# Fitting a minibinder to an ArnR1-like protein

How does a small binder cover an oily helical surface while accommodating the charges along its edge? That is the problem posed by our target, an ArnR1-like winged helix-turn-helix domain-containing protein from Candidatus Marsarchaeota group 2.

Target sequence: MHYSWIYLAQQSRSIVIRRPFLGYSNPKRKKRSGAKILRDILYIAGDGEKKTHILFGSNINPTILEKYLKLSLEHGLLVKTDKGYAATAKGKEFVKNYDLFQSLLESLDEVEKQIKTILS

Starting binder, 65 residues in two helices: SDDSLLRQWVEVFKGLQTARRRLRAVKRAAEAGDPDAERQFEELSRVIQRLKDAGERFLDELASQ

In silico complex, binder last:
Amino acid sequence: MHYSWIYLAQQSRSIVIRRPFLGYSNPKRKKRSGAKILRDILYIAGDGEKKTHILFGSNINPTILEKYLKLSLEHGLLVKTDKGYAATAKGKEFVKNYDLFQSLLESLDEVEKQIKTILS
Amino acid sequence: SDDSLLRQWVEVFKGLQTARRRLRAVKRAAEAGDPDAERQFEELSRVIQRLKDAGERFLDELASQ
Repeated sequence: MHYSWIYLAQQSRSIVIRRPFLGYSNPKRKKRSGAKILRDILYIAGDGEKKTHILFGSNINPTILEKYLKLSLEHGLLVKTDKGYAATAKGKEFVKNYDLFQSLLESLDEVEKQIKTILS
Repeated sequence: SDDSLLRQWVEVFKGLQTARRRLRAVKRAAEAGDPDAERQFEELSRVIQRLKDAGERFLDELASQ
């Protein structure tokens, strides 16, 4: 009747990153995060998209795009196609999980605002 | 390690889902005029902020290579 939260978490495919970074940058200023940049690249690539369209759509410089394309290919998030680059199933799962996380954060912010209004 | 980071991210995500459920209960308490609702909100807000910060760190680390 009740499913374990561990079981539910185990059903989602994970993004495997072979070399974890141990140094955090401070995220206090609202720049687009590396995770958001990666999500946008994978989303725009979709089922196949030209490098130039990914560059324009992601609004990053070409050097940064080359970095993320290389990392995405190495980690199986993208593949090269005749049409440029396409997100793999693993890449699409990253986009889905990132968007679910952001949606959860927005939902929390909304409820917090509602409580603040009630208590004010 | 990658496995450790992923497990931590999953726990943070699940923690935030639980916190949202608790936050909605605090909202109902506040609507009902429960005098303890403000204290409950303040405590829960601190937990939520720690989980948000942890989740953002894990995502950035997973993506940053």

Nothing here is measured in a laboratory: all structures and outcomes are computed predictions. Each candidate makes replacements in the baseline, the best binder so far, and they carry forward only if the candidate outranks it.

## K14R and E38Q

Q: Would K14R and E38Q disrupt binding to the target?

A: No, predicted binding looks undisturbed. Neither lysine nor arginine at binder position 14 contacts the target steadily. In helix 2, Gln38 rests against target Leu119 as glutamate does, suggesting that this contact needs no charge.

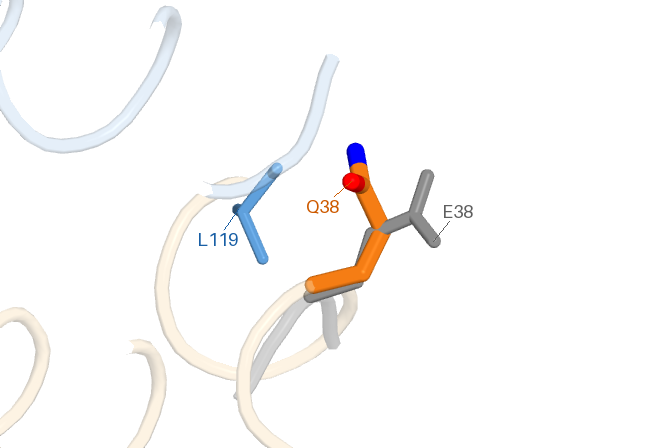
E38Q beside target Leu119, with the old side chain gray, the new one orange and target residues blue. Here and below, any dashes link polar atoms that lie close in one sampled model; a bond that most other predictions lack is treated as absent in the text.

## A19L and R20K

Q: Do A19L and R20K sacrifice binding strength?

A: No, modelled strength is preserved. In helix 1, Leu19 finds no steady partner. Lys20, long and positive like arginine, still lies against target Leu104 and Leu108 and hydrogen-bonds to Ser107.

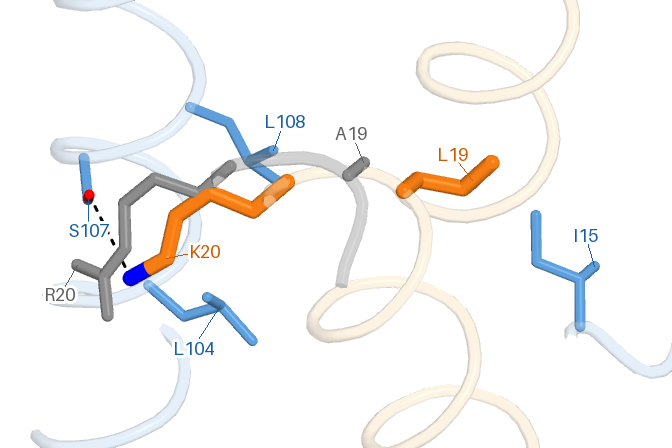
R20K and A19L with target Ile15, Leu104, Ser107 and Leu108.

## D2M and S45N

Q: If D2M and S45N were made, would binding suffer?

A: No, it is predicted to improve, and both enter the baseline. At the start of helix 1, Asp2 has no steady contact, whereas Met2 reaches target Leu71 and His75. Binder position 45 only grazes target Glu112 either way.

The pose shifts, pairing binder Asp3 with target Lys90 in a salt bridge and bringing binder Leu6 and Trp9 against target Phe94. Methionine's nonpolar reach is a plausible cause, though it is not tested alone.

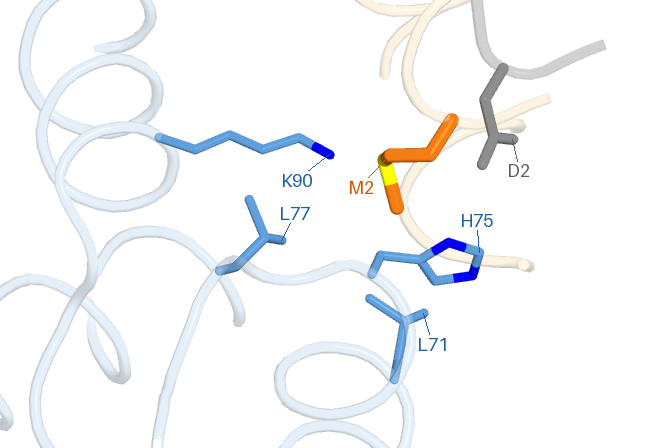
D2M with target Leu71, His75, Leu77 and Lys90.

## M2A, R20Q and F41Y

Q: Is the interaction likely to be reinforced by M2A, R20Q and F41Y?

A: No, the prediction is that it weakens. The short Ala2 loses target Leu71 and only brushes His75, while Gln20 keeps arginine's partners. In helix 2, Tyr41 gains a hydrogen bond to target Glu112 but leaves Leu119. Lost nonpolar packing at both ends of the interface may outweigh that bond.

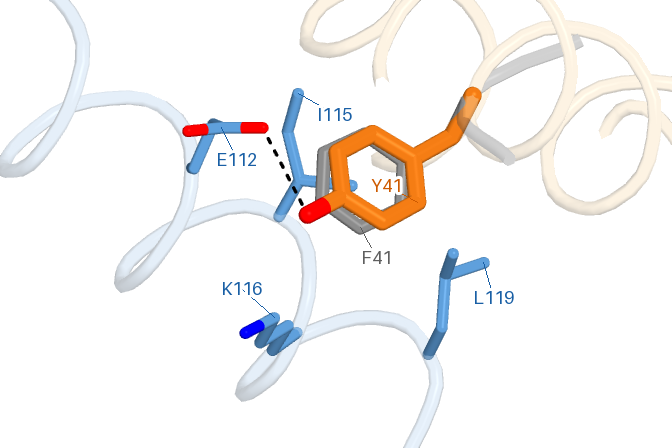
F41Y with target Glu112, Ile115, Lys116 and Leu119.

## Q17Y, F41E and L59V

Q: Would Q17Y, F41E and L59V disrupt binding?

A: Yes, predicted binding is severely disrupted. This candidate cannot be placed reliably, so we can reason only from the old contacts. Binder Gln17 merely skims target Leu104, but binder Phe41 lies across target Glu112, Ile115, Lys116 and Leu119, where glutamate would face oily groups and a like charge. Binder Leu59, late in helix 2, nestles among target Ala35, Phe94, Tyr98 and Phe101, a space valine may underfill.

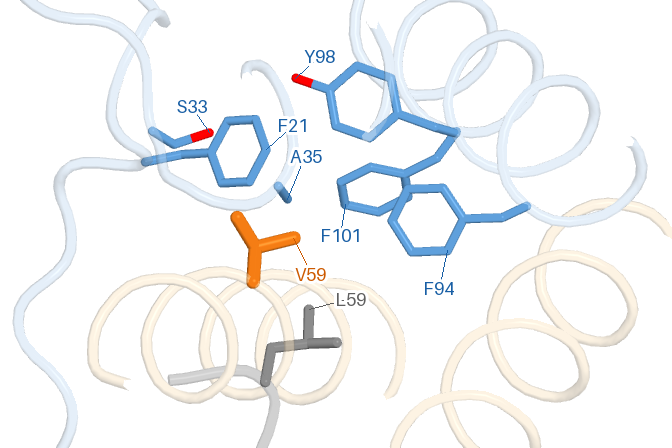
L59V with target Ala35, Phe94, Tyr98 and Phe101.

## L16Y, E31H and E56P

Q: Do L16Y, E31H and E56P sacrifice binding strength?

A: Yes, computed strength falls sharply. Midway along helix 1, Tyr16 keeps target Phe101, Leu104 and Leu108 and adds Leu105, but brings a hydroxyl into greasy surroundings. His31 retains target Ile118.

Position 56 has no steady contact before or after, yet proline lacks the backbone hydrogen-bond donor that a helix uses. Strain in helix 2 could explain why binder Lys52 loses target Leu108 and binder Leu59 loses target Phe101. Tyrosine, proline or both may be responsible.

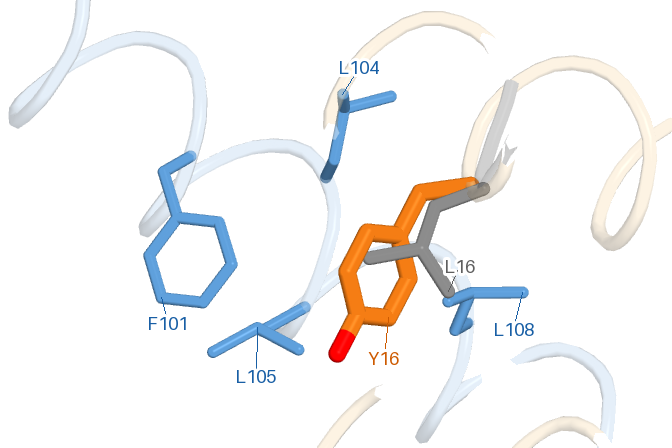
L16Y with target Phe101, Leu104, Leu105 and Leu108.

## F13L and A30M

Q: If F13L and A30M were made, would binding suffer?

A: No, modelled binding actually improves, and both carry forward. In helix 1, Leu13 keeps target Phe101 while trading Leu100 and Leu104 for Asn97. Near that helix's end, Met30 adds target Ile115 to alanine's partners, Ile118 and Leu119. Binder Gln17 also settles against target Leu104, and binder Glu56 against target Phe101. Redistributing bulk may seat the helices better.

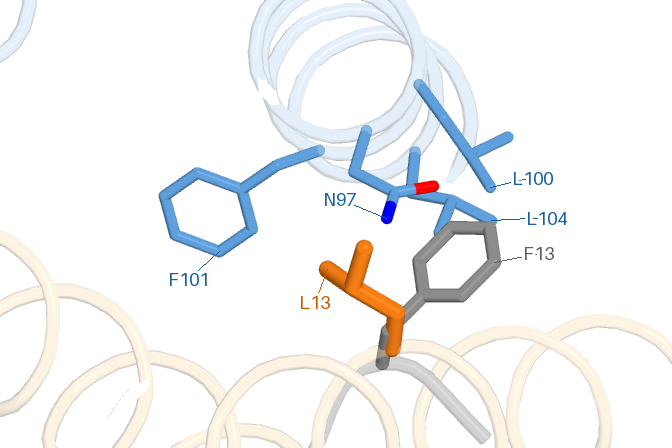
F13L with target Asn97, Leu100, Phe101 and Leu104.

## W9F, N45S and L62I

Q: Is the interaction likely to be reinforced by W9F, N45S and L62I?

A: Yes, reinforcement is predicted, and this candidate becomes the baseline. In helix 1, Phe9 covers target Asn97, Tyr98 and Phe101 with less bulk than tryptophan. Late in helix 2, Ile62 presses against target Phe94, which leucine only grazes. The restored Ser45 stays marginal, while binder Lys52 gains a salt bridge to target Glu112. A closer fit around the target's aromatic rings is a reasonable inference, with no single replacement isolated.

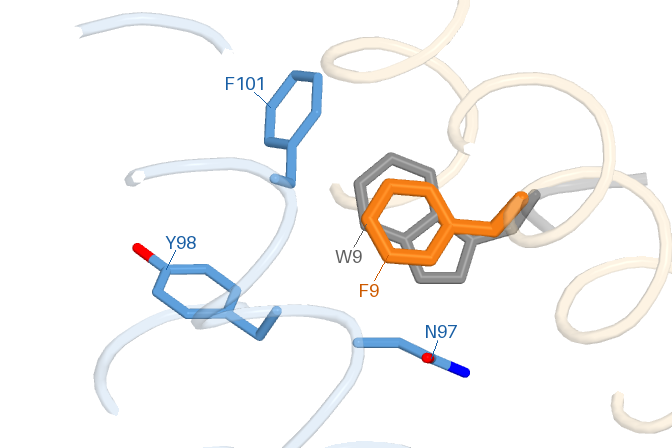
W9F with target Asn97, Tyr98 and Phe101.

## M30A, E56H and Q65A

Q: Would M30A, E56H and Q65A disrupt binding?

A: No, computed binding looks much the same. Ala30 gives up target Ile115, but binder Val26 picks it up, perhaps compensating. His56 keeps target Phe101, and the terminal Ala65 retains target His75 while losing Leu71. Methionine at 30 therefore seems dispensable here.

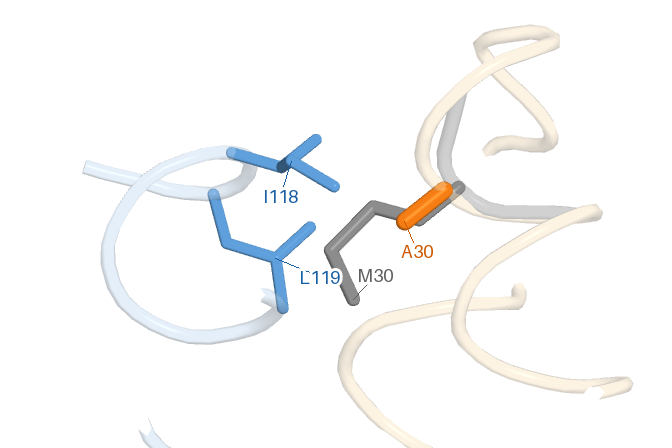
M30A with target Ile118 and Leu119.

## V10A, R20Q and Q65A

Q: Do V10A, R20Q and Q65A sacrifice binding strength?

A: No, strength is expected to hold. Position 10 only brushes target Asn97 either way, and Ala65 again loses target Leu71. Gln20 keeps the hydrogen bond to target Ser107 but releases Leu104 and Leu108. Binder Leu16 and Leu23 take up those leucines, possibly offsetting the loss.

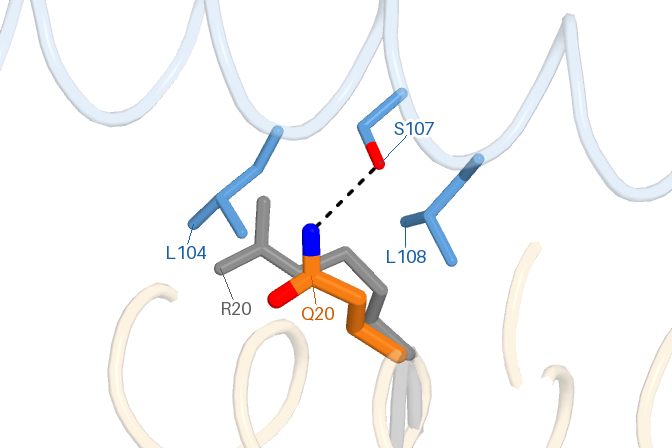
R20Q with target Leu104, Ser107 and Leu108.

## Q17V and E31N

Q: If Q17V and E31N were made, would binding suffer?

A: No, it is predicted to hold steady. Val17 meets target Leu104 as glutamine does, while the shorter Asn31 nearly loses target Ile118. Both helix 1 positions appear forgiving.

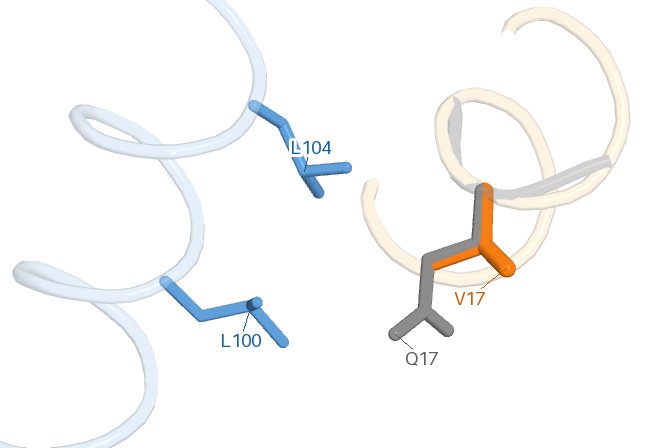
Q17V with target Leu100 and Leu104.

## L13G and E31I

Q: Is the interaction likely to be reinforced by L13G and E31I?

A: No, the modelled interaction is left about as it is. Gly13 loses target Asn97 and Phe101, while Ile31 keeps target Ile118. Glycine usually costs both packing and helix stability, but neighbors may compensate: binder Leu6, Val12 and Leu16 now meet target Phe94, Phe101 and Leu104, respectively.

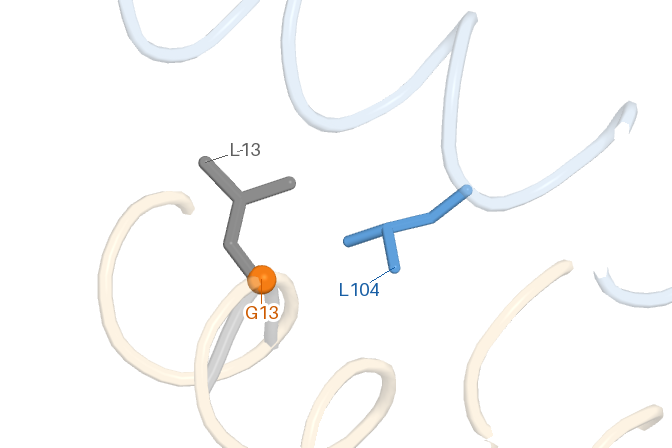
L13G with target Leu104.

## R20F and E56W

Q: Would R20F and E56W disrupt binding?

A: No, binding looks undisturbed in the prediction. Phe20 lies against target Ser107 and Leu108, without arginine's hydrogen bond or its contact with Leu104. The broad Trp56 ring adds target Leu105 to Phe101. Either the hydrogen bond matters little or new packing makes up for it.

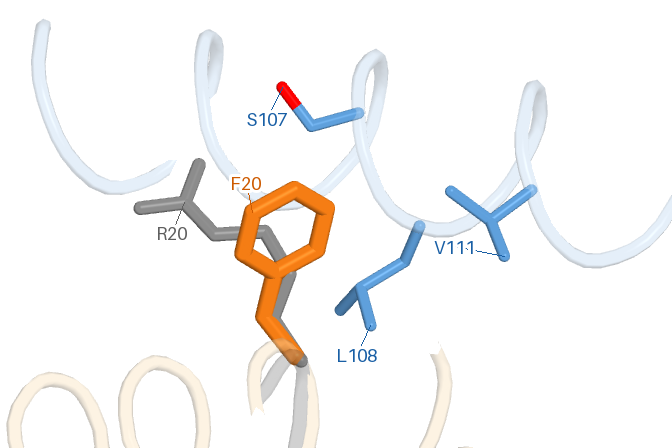
R20F with target Ser107, Leu108 and Val111.

## F9L and K52I

Q: Do F9L and K52I sacrifice binding strength?

A: No, computed strength is preserved. Leu9 only skims target Phe94 and Asn97, losing the ring's packing. In helix 2, Ile52 forfeits salt bridges to target Asp109 and Glu112 but keeps Leu105. As the pose shifts, binder Ile48 and Ile52 both reach target Phe21, an oily contact that may balance the losses.

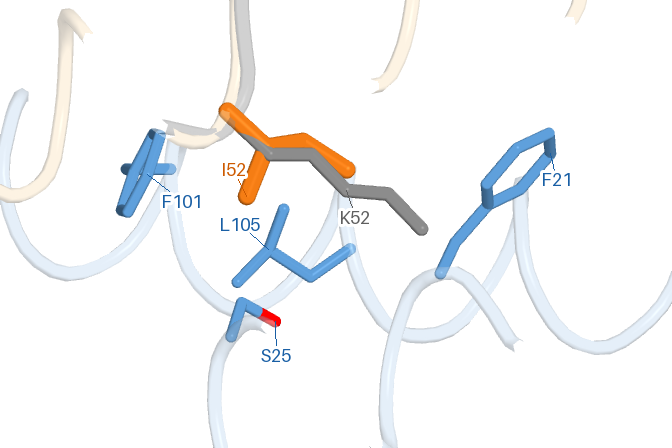
K52I with target Phe21, Ser25, Phe101 and Leu105.

## M2Y and F9L

Q: If M2Y and F9L were made, would binding suffer?

A: No, predicted binding would hold steady. Tyr2 spreads over target Leu71, His75 and Leu77, where the baseline's methionine meets only His75. Leu9 exchanges target Asn97, Tyr98 and Phe101 for Phe94, and binder Gln65 loses its contacts. The gains and losses may cancel.

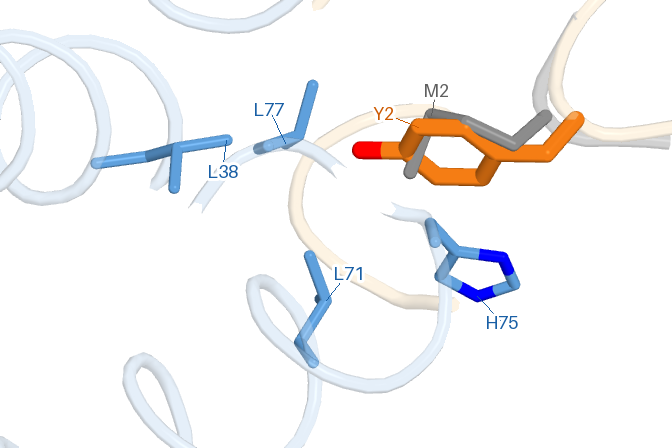
M2Y with target Leu38, Leu71, His75 and Leu77.

## F41Y and I62W

Q: Is the interaction likely to be reinforced by F41Y and I62W?

A: No, it is predicted to be undermined. Tyr41 keeps target Ile115 and Leu119 but loses Glu112 and Lys116. Trp62 reaches beyond target Phe94 to Leu38, Leu71 and Leu77, yet binder Phe9 loses target Tyr98 and binder Gln65 disengages. Tryptophan may crowd its neighbors, although tyrosine's presence in another weaker candidate suggests that position 41 accommodates a hydroxyl poorly.

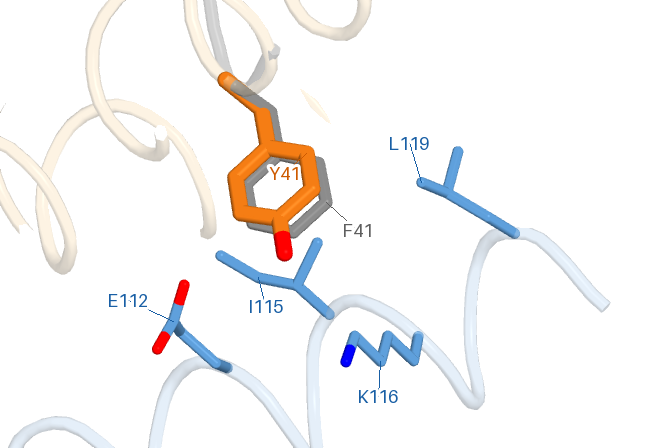
F41Y beside target Glu112, Ile115, Lys116 and Leu119.

## I62M and A63M

Q: Would I62M and A63M disrupt binding?

A: No, modelled binding is essentially unchanged. Met62 keeps target Phe94, and Met63 extends beyond target Gly34 and Ala35 to Leu38 and Tyr68. Losses elsewhere, including binder Lys52's salt bridge to target Glu112, may offset this wider coverage.

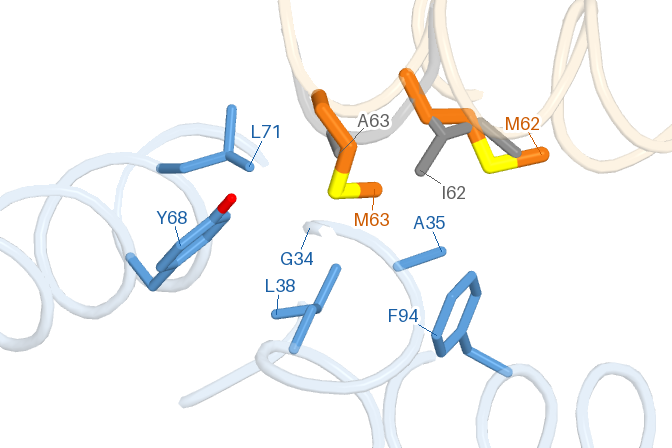
A63M and I62M with target Gly34, Ala35, Leu38, Tyr68, Leu71 and Phe94.

## What this target wants

The best design comes from the W9F, N45S and L62I candidate. It differs from the start by D2M, W9F, F13L, A30M and L62I, and is predicted to bind far better, with a confidently modelled interface.

Final sequence: SMDSLLRQFVEVLKGLQTARRRLRAVKRAMEAGDPDAERQFEELSRVIQRLKDAGERFLDEIASQ

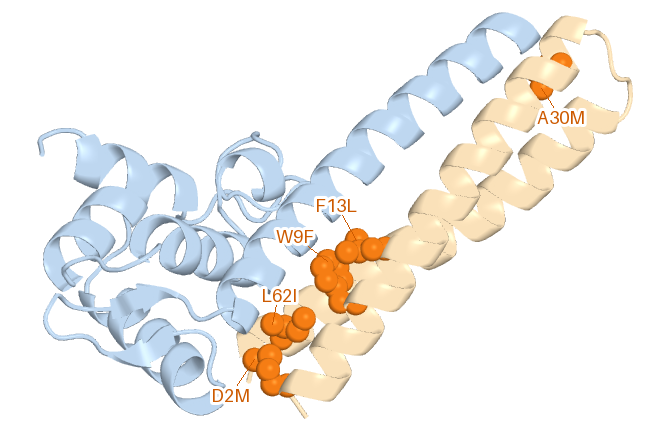
The final complex, with the target pale blue, the binder pale orange and side chains that differ from the start as orange spheres.

The predictions favor a long nonpolar stripe of well-fitted side chains. At one end, binder Phe9, Leu13, Leu59 and Ile62 surround target Phe94, Tyr98 and Phe101. Nearby, position 2 suits a sizable uncharged residue such as methionine or tyrosine against target His75. In the middle, binder Leu16 and Ile48 cover target Leu108. At the other end, binder Leu23, Met30 and Phe41 gather around target Ile115.

Polar partners line the edge: binder Asp3 with target Lys90, binder Arg20 with target Ser107, binder Lys27 with target Gln114, and binder Lys52 with target Asp109 and Glu112. Not every contact appears essential, since binder positions 9, 13, 20, 30, 31 and 52 all accept quite different side chains in the combinations tried.

Because replacements come in groups, the cautions remain inferences. The predictions favor keeping phenylalanine at binder position 41 and leucine at 16 and 59, and avoiding a hydroxyl or charge at 41, tyrosine at 16, a shorter side chain at 59, proline within helix 2 and possibly tryptophan at 62.